Interviewer: The target is the Rho GTPase-activating protein gacY from Dictyostelium discoideum: APLEDVINRPDNPGEIPVLFEKGIAYLSRRGLQVEGLFRLSGANSQIKSLRQGFDQGEDVDLEDVEDVHTVAGLLKLYLRELPSPLFPFDLYSSFIEISKGEQTKPQKVESLKLLLSLLPPANKALSKHLFKFLGKVIENSSVNKMNSVNLSIVFAPNLLKDKEGNVMDAVADAQFVNQVVQLILDNINILF

The starting antibody Fv is: VH: QVQLVQSGAEVKKPGSSVKVSCKASGGTFSDYAMNWVRQAPGQGLEWIGQIIPIFGTANYNAKFQGRVTITVDKSTTTAYMELSSLRSEDTAVYFCARGPYYDWQSGYFDYWGQGTTVTVSS VL: DIQMTQSPSSLSASVGDRVTITCKASQDISSYVAWYQQKPGKAPKFLIYAASSLQSGVPDRFSGSGSGTDFTLTISSLQPEDFATYFCQQYDSYPYTFGQGTKLEIK

A model of the two together, with the target as the first chain:
Amino acid sequence: APLEDVINRPDNPGEIPVLFEKGIAYLSRRGLQVEGLFRLSGANSQIKSLRQGFDQGEDVDLEDVEDVHTVAGLLKLYLRELPSPLFPFDLYSSFIEISKGEQTKPQKVESLKLLLSLLPPANKALSKHLFKFLGKVIENSSVNKMNSVNLSIVFAPNLLKDKEGNVMDAVADAQFVNQVVQLILDNINILF
Amino acid sequence: QVQLVQSGAEVKKPGSSVKVSCKASGGTFSDYAMNWVRQAPGQGLEWIGQIIPIFGTANYNAKFQGRVTITVDKSTTTAYMELSSLRSEDTAVYFCARGPYYDWQSGYFDYWGQGTTVTVSS
Amino acid sequence: DIQMTQSPSSLSASVGDRVTITCKASQDISSYVAWYQQKPGKAPKFLIYAASSLQSGVPDRFSGSGSGTDFTLTISSLQPEDFATYFCQQYDSYPYTFGQGTKLEIK
């Protein structure tokens, strides 16, 4: 379902999907010190089952999930399966041009700030919650081993994609997609 | 074309170590997890562990934890598996096998090396 | 650890026969099953992922089905090159585990 539809459901009281609200809360309590958070895999069947429960409007209780990596996987799966990516298709080329450009990093950060301000309200709210949480993951990277480089590799393909994505273009752009997400991760306090 | 080429056969004594290499060519090395799987004579397949080259970190089947080290050299696109404290039951063909690592559908192995026979005998 | 149990352990069949091999997981693994073919002295060859999705280049006489705990590989009309050992593999969770294999022999 589109992100806007999810946040408007009667069973979704907040400004972000309840799946994300519960997932971030869970990972904030139990995940920040876990090595390989977001990199390692949880049980695929459990991730799928949890996703289906949230999609059907069930009151899913993540506290019963023992494997932290299952909840991390749930968040990644949600982002990947959005009909329109968190960073929408029509902004893809704009994000890529920031990473390809020869501007200074401060200039690129200012361009990112403008570009992020163009996100639809639901996308903007989810991005803020997600990246503020990822900032906490980075603060704990000495233990969890997930710094901004590692997180950009994991999250870039889940956050933005070319709508007409041709395999050759996707390969050629992969480094720039990773770089722009890393730049966001390195500047969370300024950008959100 | 994706190709995984492994090092040659090894004969080892109990208590020693073996290090098997797996050189990847074709395709994108960093987009996959490299797995190690073994097959004892006349037996089935047993997953040993994996490394995700872009992160450079490995995870292991608990059965082998403490005896196995999986590493990667990204510059040569070569993965390595070292198994120590060898026993006769470690006699097997050792395969490298790769698969996607990005999502919930990962964990299958779409390309396999030719295998490396390791014989442990006194 | 998730146990994968294949049956039968071996079978004999003729070219043109329809063959069914089953694989049972010790717990619900949804559709996270792959199937492989292995000929003597060779590495396994990837056939099917997600229980039923055929890898590119695999002949369509191969099919897979199942969900939950019970999975099936079917070869609709055996060819001479299909005589091999077949393995299922779960990839629901670590450690990944394989069935013990089913040897398909020419009658």
């Amino acid at each position: 379902a589109p992100l806007e539809d999810v946040i408007n459901r009667p069973d979704n009281p907040g400004e972000i999907p309840v799946l994300f609200e519960k997932g971030i809360a869970y990972l904030s309590r139990r995940g920040l010190q876990v090595e390989g958070l977001f990199r390692l895999s949880g049980a695929n069947s459990q991730i799928k089952s949890l996703r289906q429960g949230f999609d059907q409007g069930e009151d899913v209780d993540l506290e019963d999930v023992e494997d932290v990596h299952t909840v991390a996987g749930l968040l990644k799966l949600y982002l990947r399966e959005l009909p329109s990516p968190l960073f929408p298709f029509d902004l893809y080329s704009s994000f890529i041009e920031i990473s390809k450009g020869e501007q200074t990093k401060p200039q690129k950060v200012e361009s990112l700030k403008l570009l992020l301000s163009l996100l639809p309200p639901a996308n903007k709210a989810l991005s803020k919650h997600l990246f503020k949480f990822l900032g906490k993951v980075i603060e704990n990277s000495s233990v969890n081993k997930m710094n901004s480089v590692n997180l950009s590799i994991v999250f870039a393909p889940n956050l933005l994609k070319d709508k007409e994505g041709n395999v050759m273009d996707a390969v050629a752009d992969a480094q720039f997609v990773n770089q722009v997400v890393q730049l966001i991760l390195d500047n969370i306090n300024i950008l959100f | 074309q994706v190709q995984l080429v492994q090092s040659g056969a090894e004969v080892k004594k109990p208590g020693s170590s073996v290090k098997v290499s797996c050189k990847a060519s074709g395709g994108t090395f960093s987009d996959y997890a490299m797995n190690w799987v073994r097959q004892a004579p006349g037996q089935g397949l047993e997953w040993i562990g994996q490394i995700i080259p872009i992160f450079g970190t490995a995870n292991y089947n608990a059965k082998f934890q403490g005896r196995v080290t999986i590493t990667v050299d990204k510059s040569t696109t070569t993965a390595y598996m070292e198994l120590s404290s060898l026993r006769s039951e470690d006699t097997a063909v050792y395969f490298c096998a790769r698969g996607p690592y990005y999502d919930w559908q990962s964990g299958y192995f779409d390309y396999w090396g030719q295998g490396t026979t390791v014989t442990v005998s006194s | 650890d998730i146990q994968m149990t294949q049956s039968p352990s071996s079978l004999s069949a003729s070219v043109g026969d329809r063959v069914t091999i089953t694989c049972k997981a010790s717990q619900d693994i949804s559709s996270y099953v792959a199937w492989y073919q292995q000929k003597p002295g060779k590495a396994p060859k990837f056939l099917i992922y997600a229980a039923s999705s055929l890898q590119s280049g695999v002949p369509d006489r191969f099919s897979g089905s199942g969900s939950g705990t019970d999975f099936t590989l079917t070869i609709s009309s055996l060819q001479p090159e299909d005589f091999a050992t077949y393995f299922c593999q779960q990839y629901d969770s670590y450690p990944y585990t394989f069935g013990q294999g089913t040897k398909l022999e020419i009658k």

Where do they meet?

Designer: Heavy-chain F55 lies against target R39, N150, I153 and V154, and heavy-chain W104 against target L77 and R80. The light chain meets target S41, A43, N44, S45 and K48. Numbering is sequential along each chain. All structures and effects here are computed, not measured.

Interviewer: What happens with heavy-chain I52->Y, W104->F and Q105->W?

Designer: The predicted effect is strongly negative. Of these positions, only 104 in CDR-H3 initially makes steady contact. The mutant cannot be placed reliably on the target, so contacts offer no explanation.

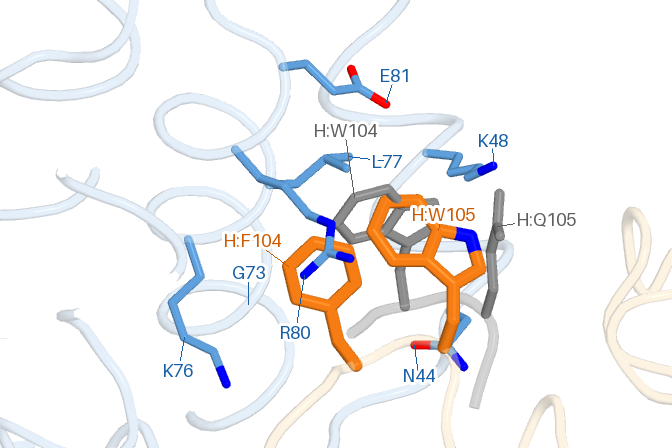
Heavy-chain W104->F and Q105->W (old gray, new orange), with target residues (blue) including K48, L77 and R80. These views use one predicted model apiece and draw its polar contacts as dashes; the text goes by what most predictions agree on, which may be fewer bonds.

Interviewer: And heavy-chain N59->Y, W104->F and Q105->W?

Designer: That is predicted to be tolerated, without gain, so the baseline stays. Heavy-chain Y59 rests more fully on target L40, F104 shifts toward target G73 and K76, and W105 reaches target K48 and L77. Losses elsewhere, including light-chain S30's hydrogen bond to target K48, may offset this.

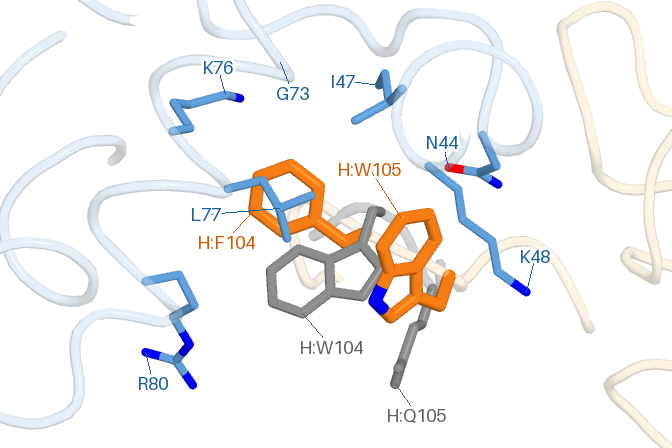
Heavy-chain W104->F and Q105->W near target K48, G73, K76 and L77.

Interviewer: What about heavy-chain Q105->E alone?

Designer: It is predicted to strengthen binding and becomes the baseline. Glutamine has no steady partner, whereas glutamate's negative charge forms a salt bridge with target K48, the likely source of the gain. Heavy-chain W104 also picks up target K76.

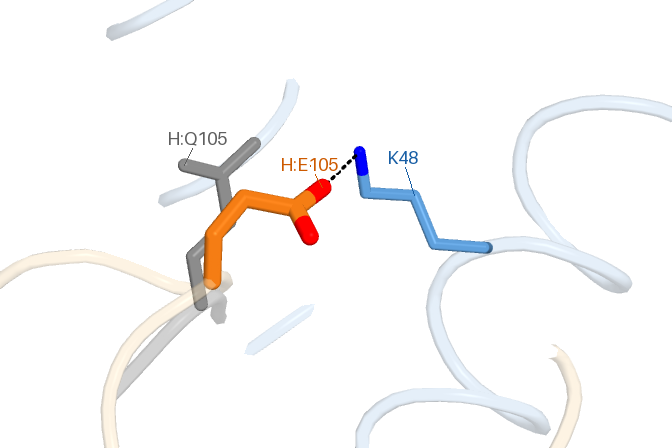
Heavy-chain Q105->E beside target K48.

Interviewer: How do heavy-chain F55->E and Y102->I fare?

Designer: They are computed to be unfavorable. Glutamate only skims the target where the CDR-H2 phenylalanine covered target I153 and V154, and isoleucine loses tyrosine's faint contact with target R80. The antibody shifts, and heavy-chain T57 loses its hydrogen bond to target R39. A charge probably suits that hydrophobic patch poorly, though neither change is isolated.

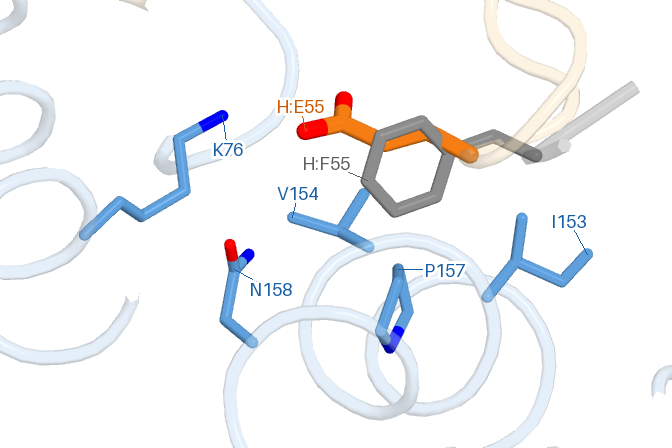
Heavy-chain F55->E near target I153, V154 and P157, with the old binder overlaid on the new pose.

Interviewer: What of heavy-chain W104->F and E105->W with light-chain Y94->W?

Designer: This mutant is predicted to be very damaging. The antibody sits differently, and the salt bridge to target K48 disappears. Heavy-chain 104 moves from target K76 and L77 to S41, and heavy-chain W105 takes its place. Light-chain 94 touches target S41 with either ring.

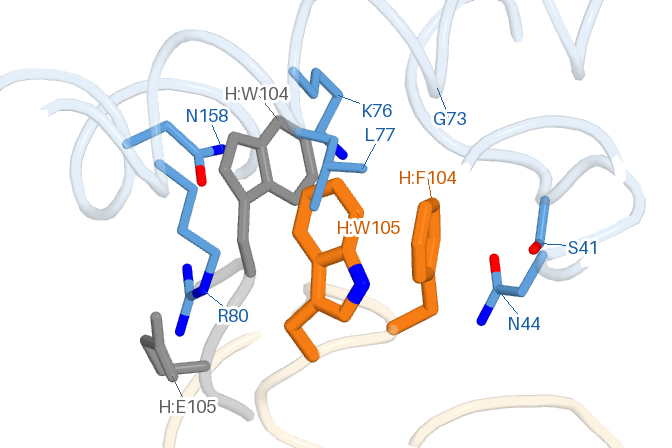
Heavy-chain W104->F and E105->W near target S41, K76, L77 and R80, with the old binder overlaid on the new pose.

Interviewer: And heavy-chain W104->F, E105->W and S106->T?

Designer: The predicted effect is positive, and all three carry forward. Heavy-chain F104 lies against target K76, L77 and R80, while W105 trades the salt bridge for broad contact with target N44, I47, K48 and L77. Where serine only grazed target N44, heavy-chain T106 hydrogen-bonds to it through its backbone, as W104 did before. Heavy-chain D103 also gains a salt bridge to target R80. The same aromatic pair brings no gain in the earlier mutants, so branched threonine may help position the loop, although those mutants have other changes too.

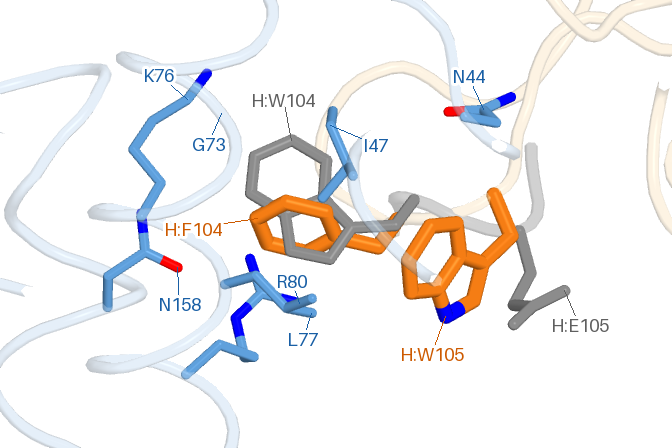
Heavy-chain W104->F and E105->W near target N44, I47, L77 and R80.

Interviewer: What does heavy-chain T106->S with light-chain Y96->W do?

Designer: It is predicted to weaken binding. Serine loses the backbone bond to target N44, and heavy-chain Y101 loses its hydrogen bond to target R39's backbone. Neither ring at light-chain 96 steadily touches the target, which points toward threonine's missing methyl group, without excluding an indirect effect of tryptophan.

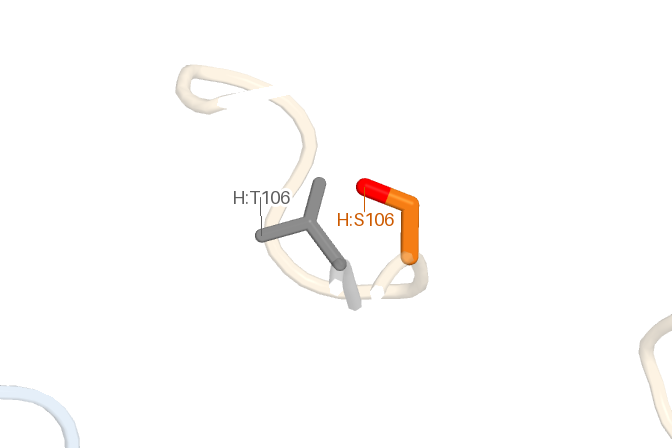
Heavy-chain T106->S, with no target residue close enough to draw.

Interviewer: How about heavy-chain W105->H and T106->S?

Designer: The predicted effect is negative. The smaller, more polar histidine keeps none of tryptophan's steady contacts, perhaps because it cannot span target I47 and L77. The same hydrogen bonds to target N44 and R39 disappear.

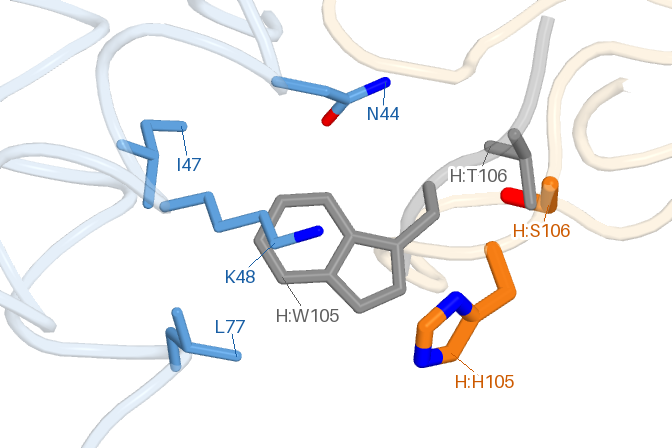
Heavy-chain W105->H and T106->S near target N44, I47, K48 and L77.

Interviewer: And light-chain S93->R?

Designer: It is computed to be favorable and joins the baseline. This CDR-L3 position keeps its contact with target A43, and the longer arginine adds a hydrogen bond to target S45. That apparently outweighs losing the salt bridge between heavy-chain D103 and target R80.

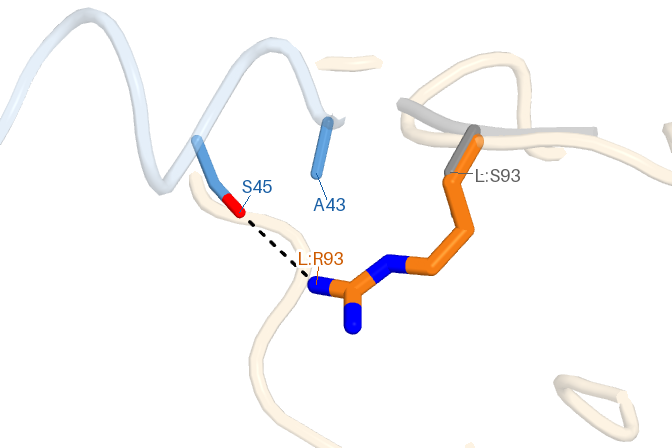
Light-chain S93->R beside target A43 and S45.

Interviewer: What comes of heavy-chain F104->Y with light-chain S30->Y?

Designer: They are predicted to weaken binding greatly. Heavy-chain Y104 gains a hydrogen bond to target R80 but leaves K76, while light-chain Y30 reaches target K48 as well as S45. Elsewhere, heavy-chain F55 loses target N150, N59 loses target L40, and Y102 loses its backbone bond to target R80. The added bulk may disturb the overall fit, despite new contacts from heavy-chain F29.

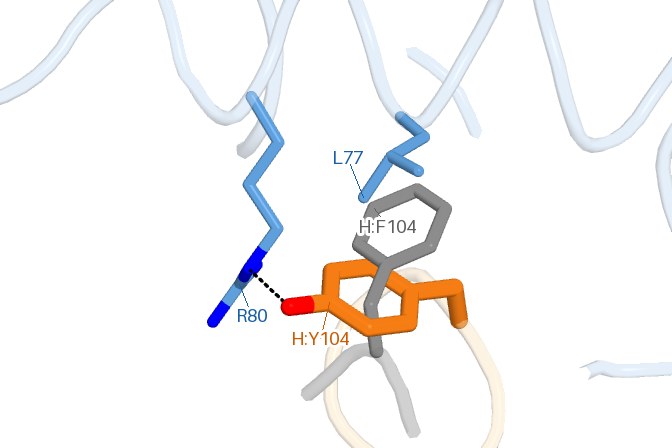
Heavy-chain F104->Y near target L77 and R80, with the old binder overlaid on the new pose.

Interviewer: What about heavy-chain T106->D and G107->S with light-chain R93->S?

Designer: That is computed to be highly unfavorable. Aspartate loses the backbone bond to target N44, heavy-chain 107 still has no steady partner, and light-chain 93 loses its bond to target S45. Heavy-chain F104 moves from target L77 toward S41, suggesting a rearranged loop.

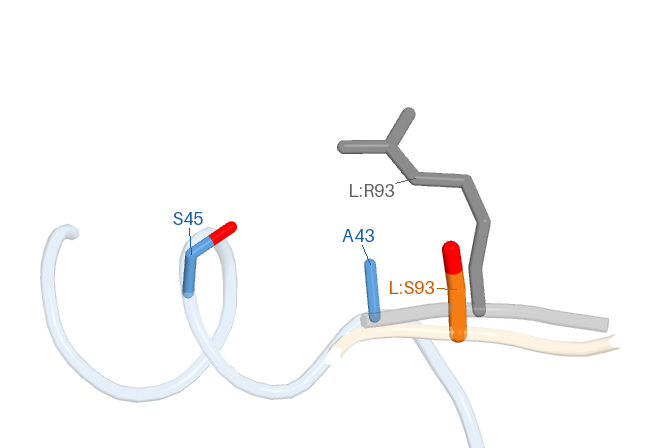
Light-chain R93->S beside target A43 and S45.

Interviewer: And heavy-chain W105->E and T106->S with light-chain R93->S?

Designer: The predicted effect is strongly negative. Tryptophan's broad contact goes, and here glutamate merely brushes target N44 without recovering its salt bridge to K48. The serines give up hydrogen bonds to target N44 and S45, so the cost is probably shared.

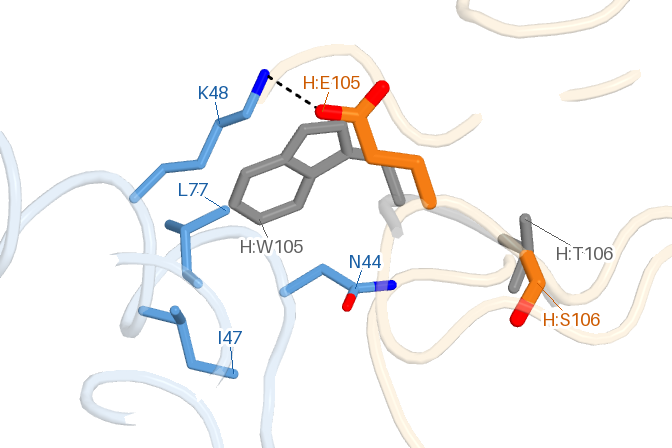
Heavy-chain W105->E and T106->S near target N44, I47, K48 and L77.

Interviewer: How do heavy-chain W105->D and T106->S fare with light-chain R93->S?

Designer: They are predicted to be damaging. The ring's contacts and the same hydrogen bonds vanish, but aspartate forms a salt bridge with target R80. That may explain why the setback is smaller than with glutamate.

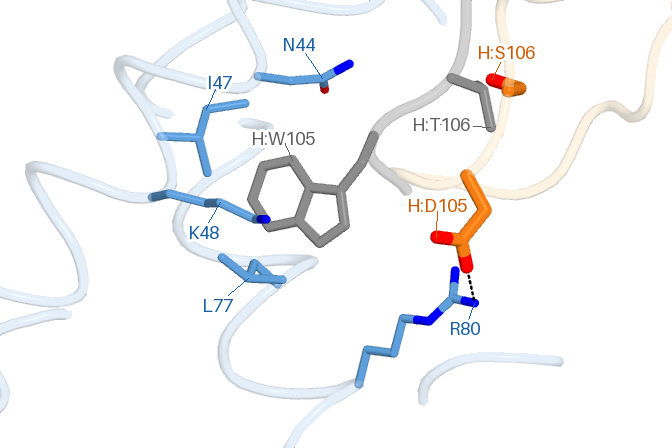
Heavy-chain W105->D and T106->S near target N44, K48, L77 and R80.

Interviewer: What do heavy-chain W105->H and T106->S do with light-chain R93 in place?

Designer: They are predicted to weaken binding sharply. Histidine again finds no steady contact, and serine loses the backbone bond to target N44. Heavy-chain F104 also leaves target R80. New hydrogen bonds from heavy-chain Y102 to target R80 and N158 apparently cannot compensate.

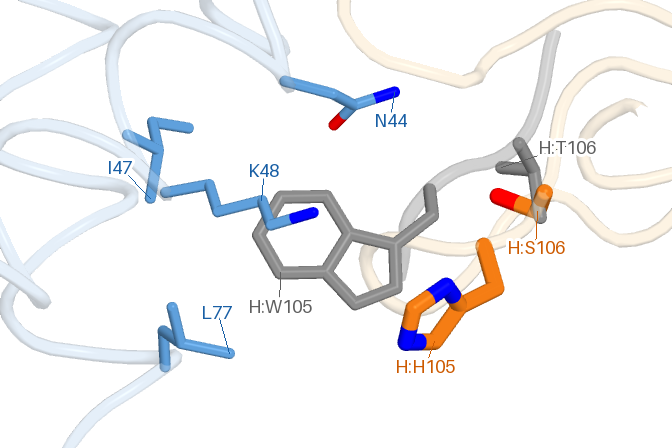
Heavy-chain W105->H and T106->S near target N44, I47, K48 and L77.

Interviewer: Which design is best overall?

Designer: The one carrying heavy-chain W104->F, Q105->W and S106->T plus light-chain S93->R. Its interface is confidently modelled, and it is predicted to bind far better than the start: VH: QVQLVQSGAEVKKPGSSVKVSCKASGGTFSDYAMNWVRQAPGQGLEWIGQIIPIFGTANYNAKFQGRVTITVDKSTTTAYMELSSLRSEDTAVYFCARGPYYDFWTGYFDYWGQGTTVTVSS VL: DIQMTQSPSSLSASVGDRVTITCKASQDISSYVAWYQQKPGKAPKFLIYAASSLQSGVPDRFSGSGSGTDFTLTISSLQPEDFATYFCQQYDRYPYTFGQGTKLEIK

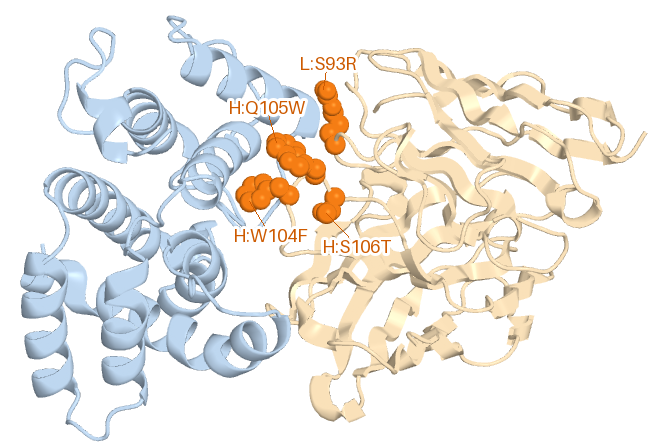
The final complex, with the target pale blue, the binder pale orange and side chains that differ from the start as orange spheres.

Interviewer: What does this target want from a binder?

Designer: The predictions favor aromatic rings on its hydrophobic patches: heavy-chain F55 over target I153 and V154, and heavy-chain F104 and W105 around target L77 and I47, accompanied by heavy-chain T106 and its backbone bond to target N44. Glutamate at heavy-chain 105 is a lesser alternative when it reaches target K48. The polar stretch at target N44 and S45 suits hydrogen-bonding partners such as light-chain D92 and R93.

They disfavor mutants with acids at heavy-chain 55 or 106, smaller polar replacements for heavy-chain W105, a return to heavy-chain S106, or tyrosines at both heavy-chain 104 and light-chain 30. Those warnings all come from combined changes, so each residue's share remains uncertain.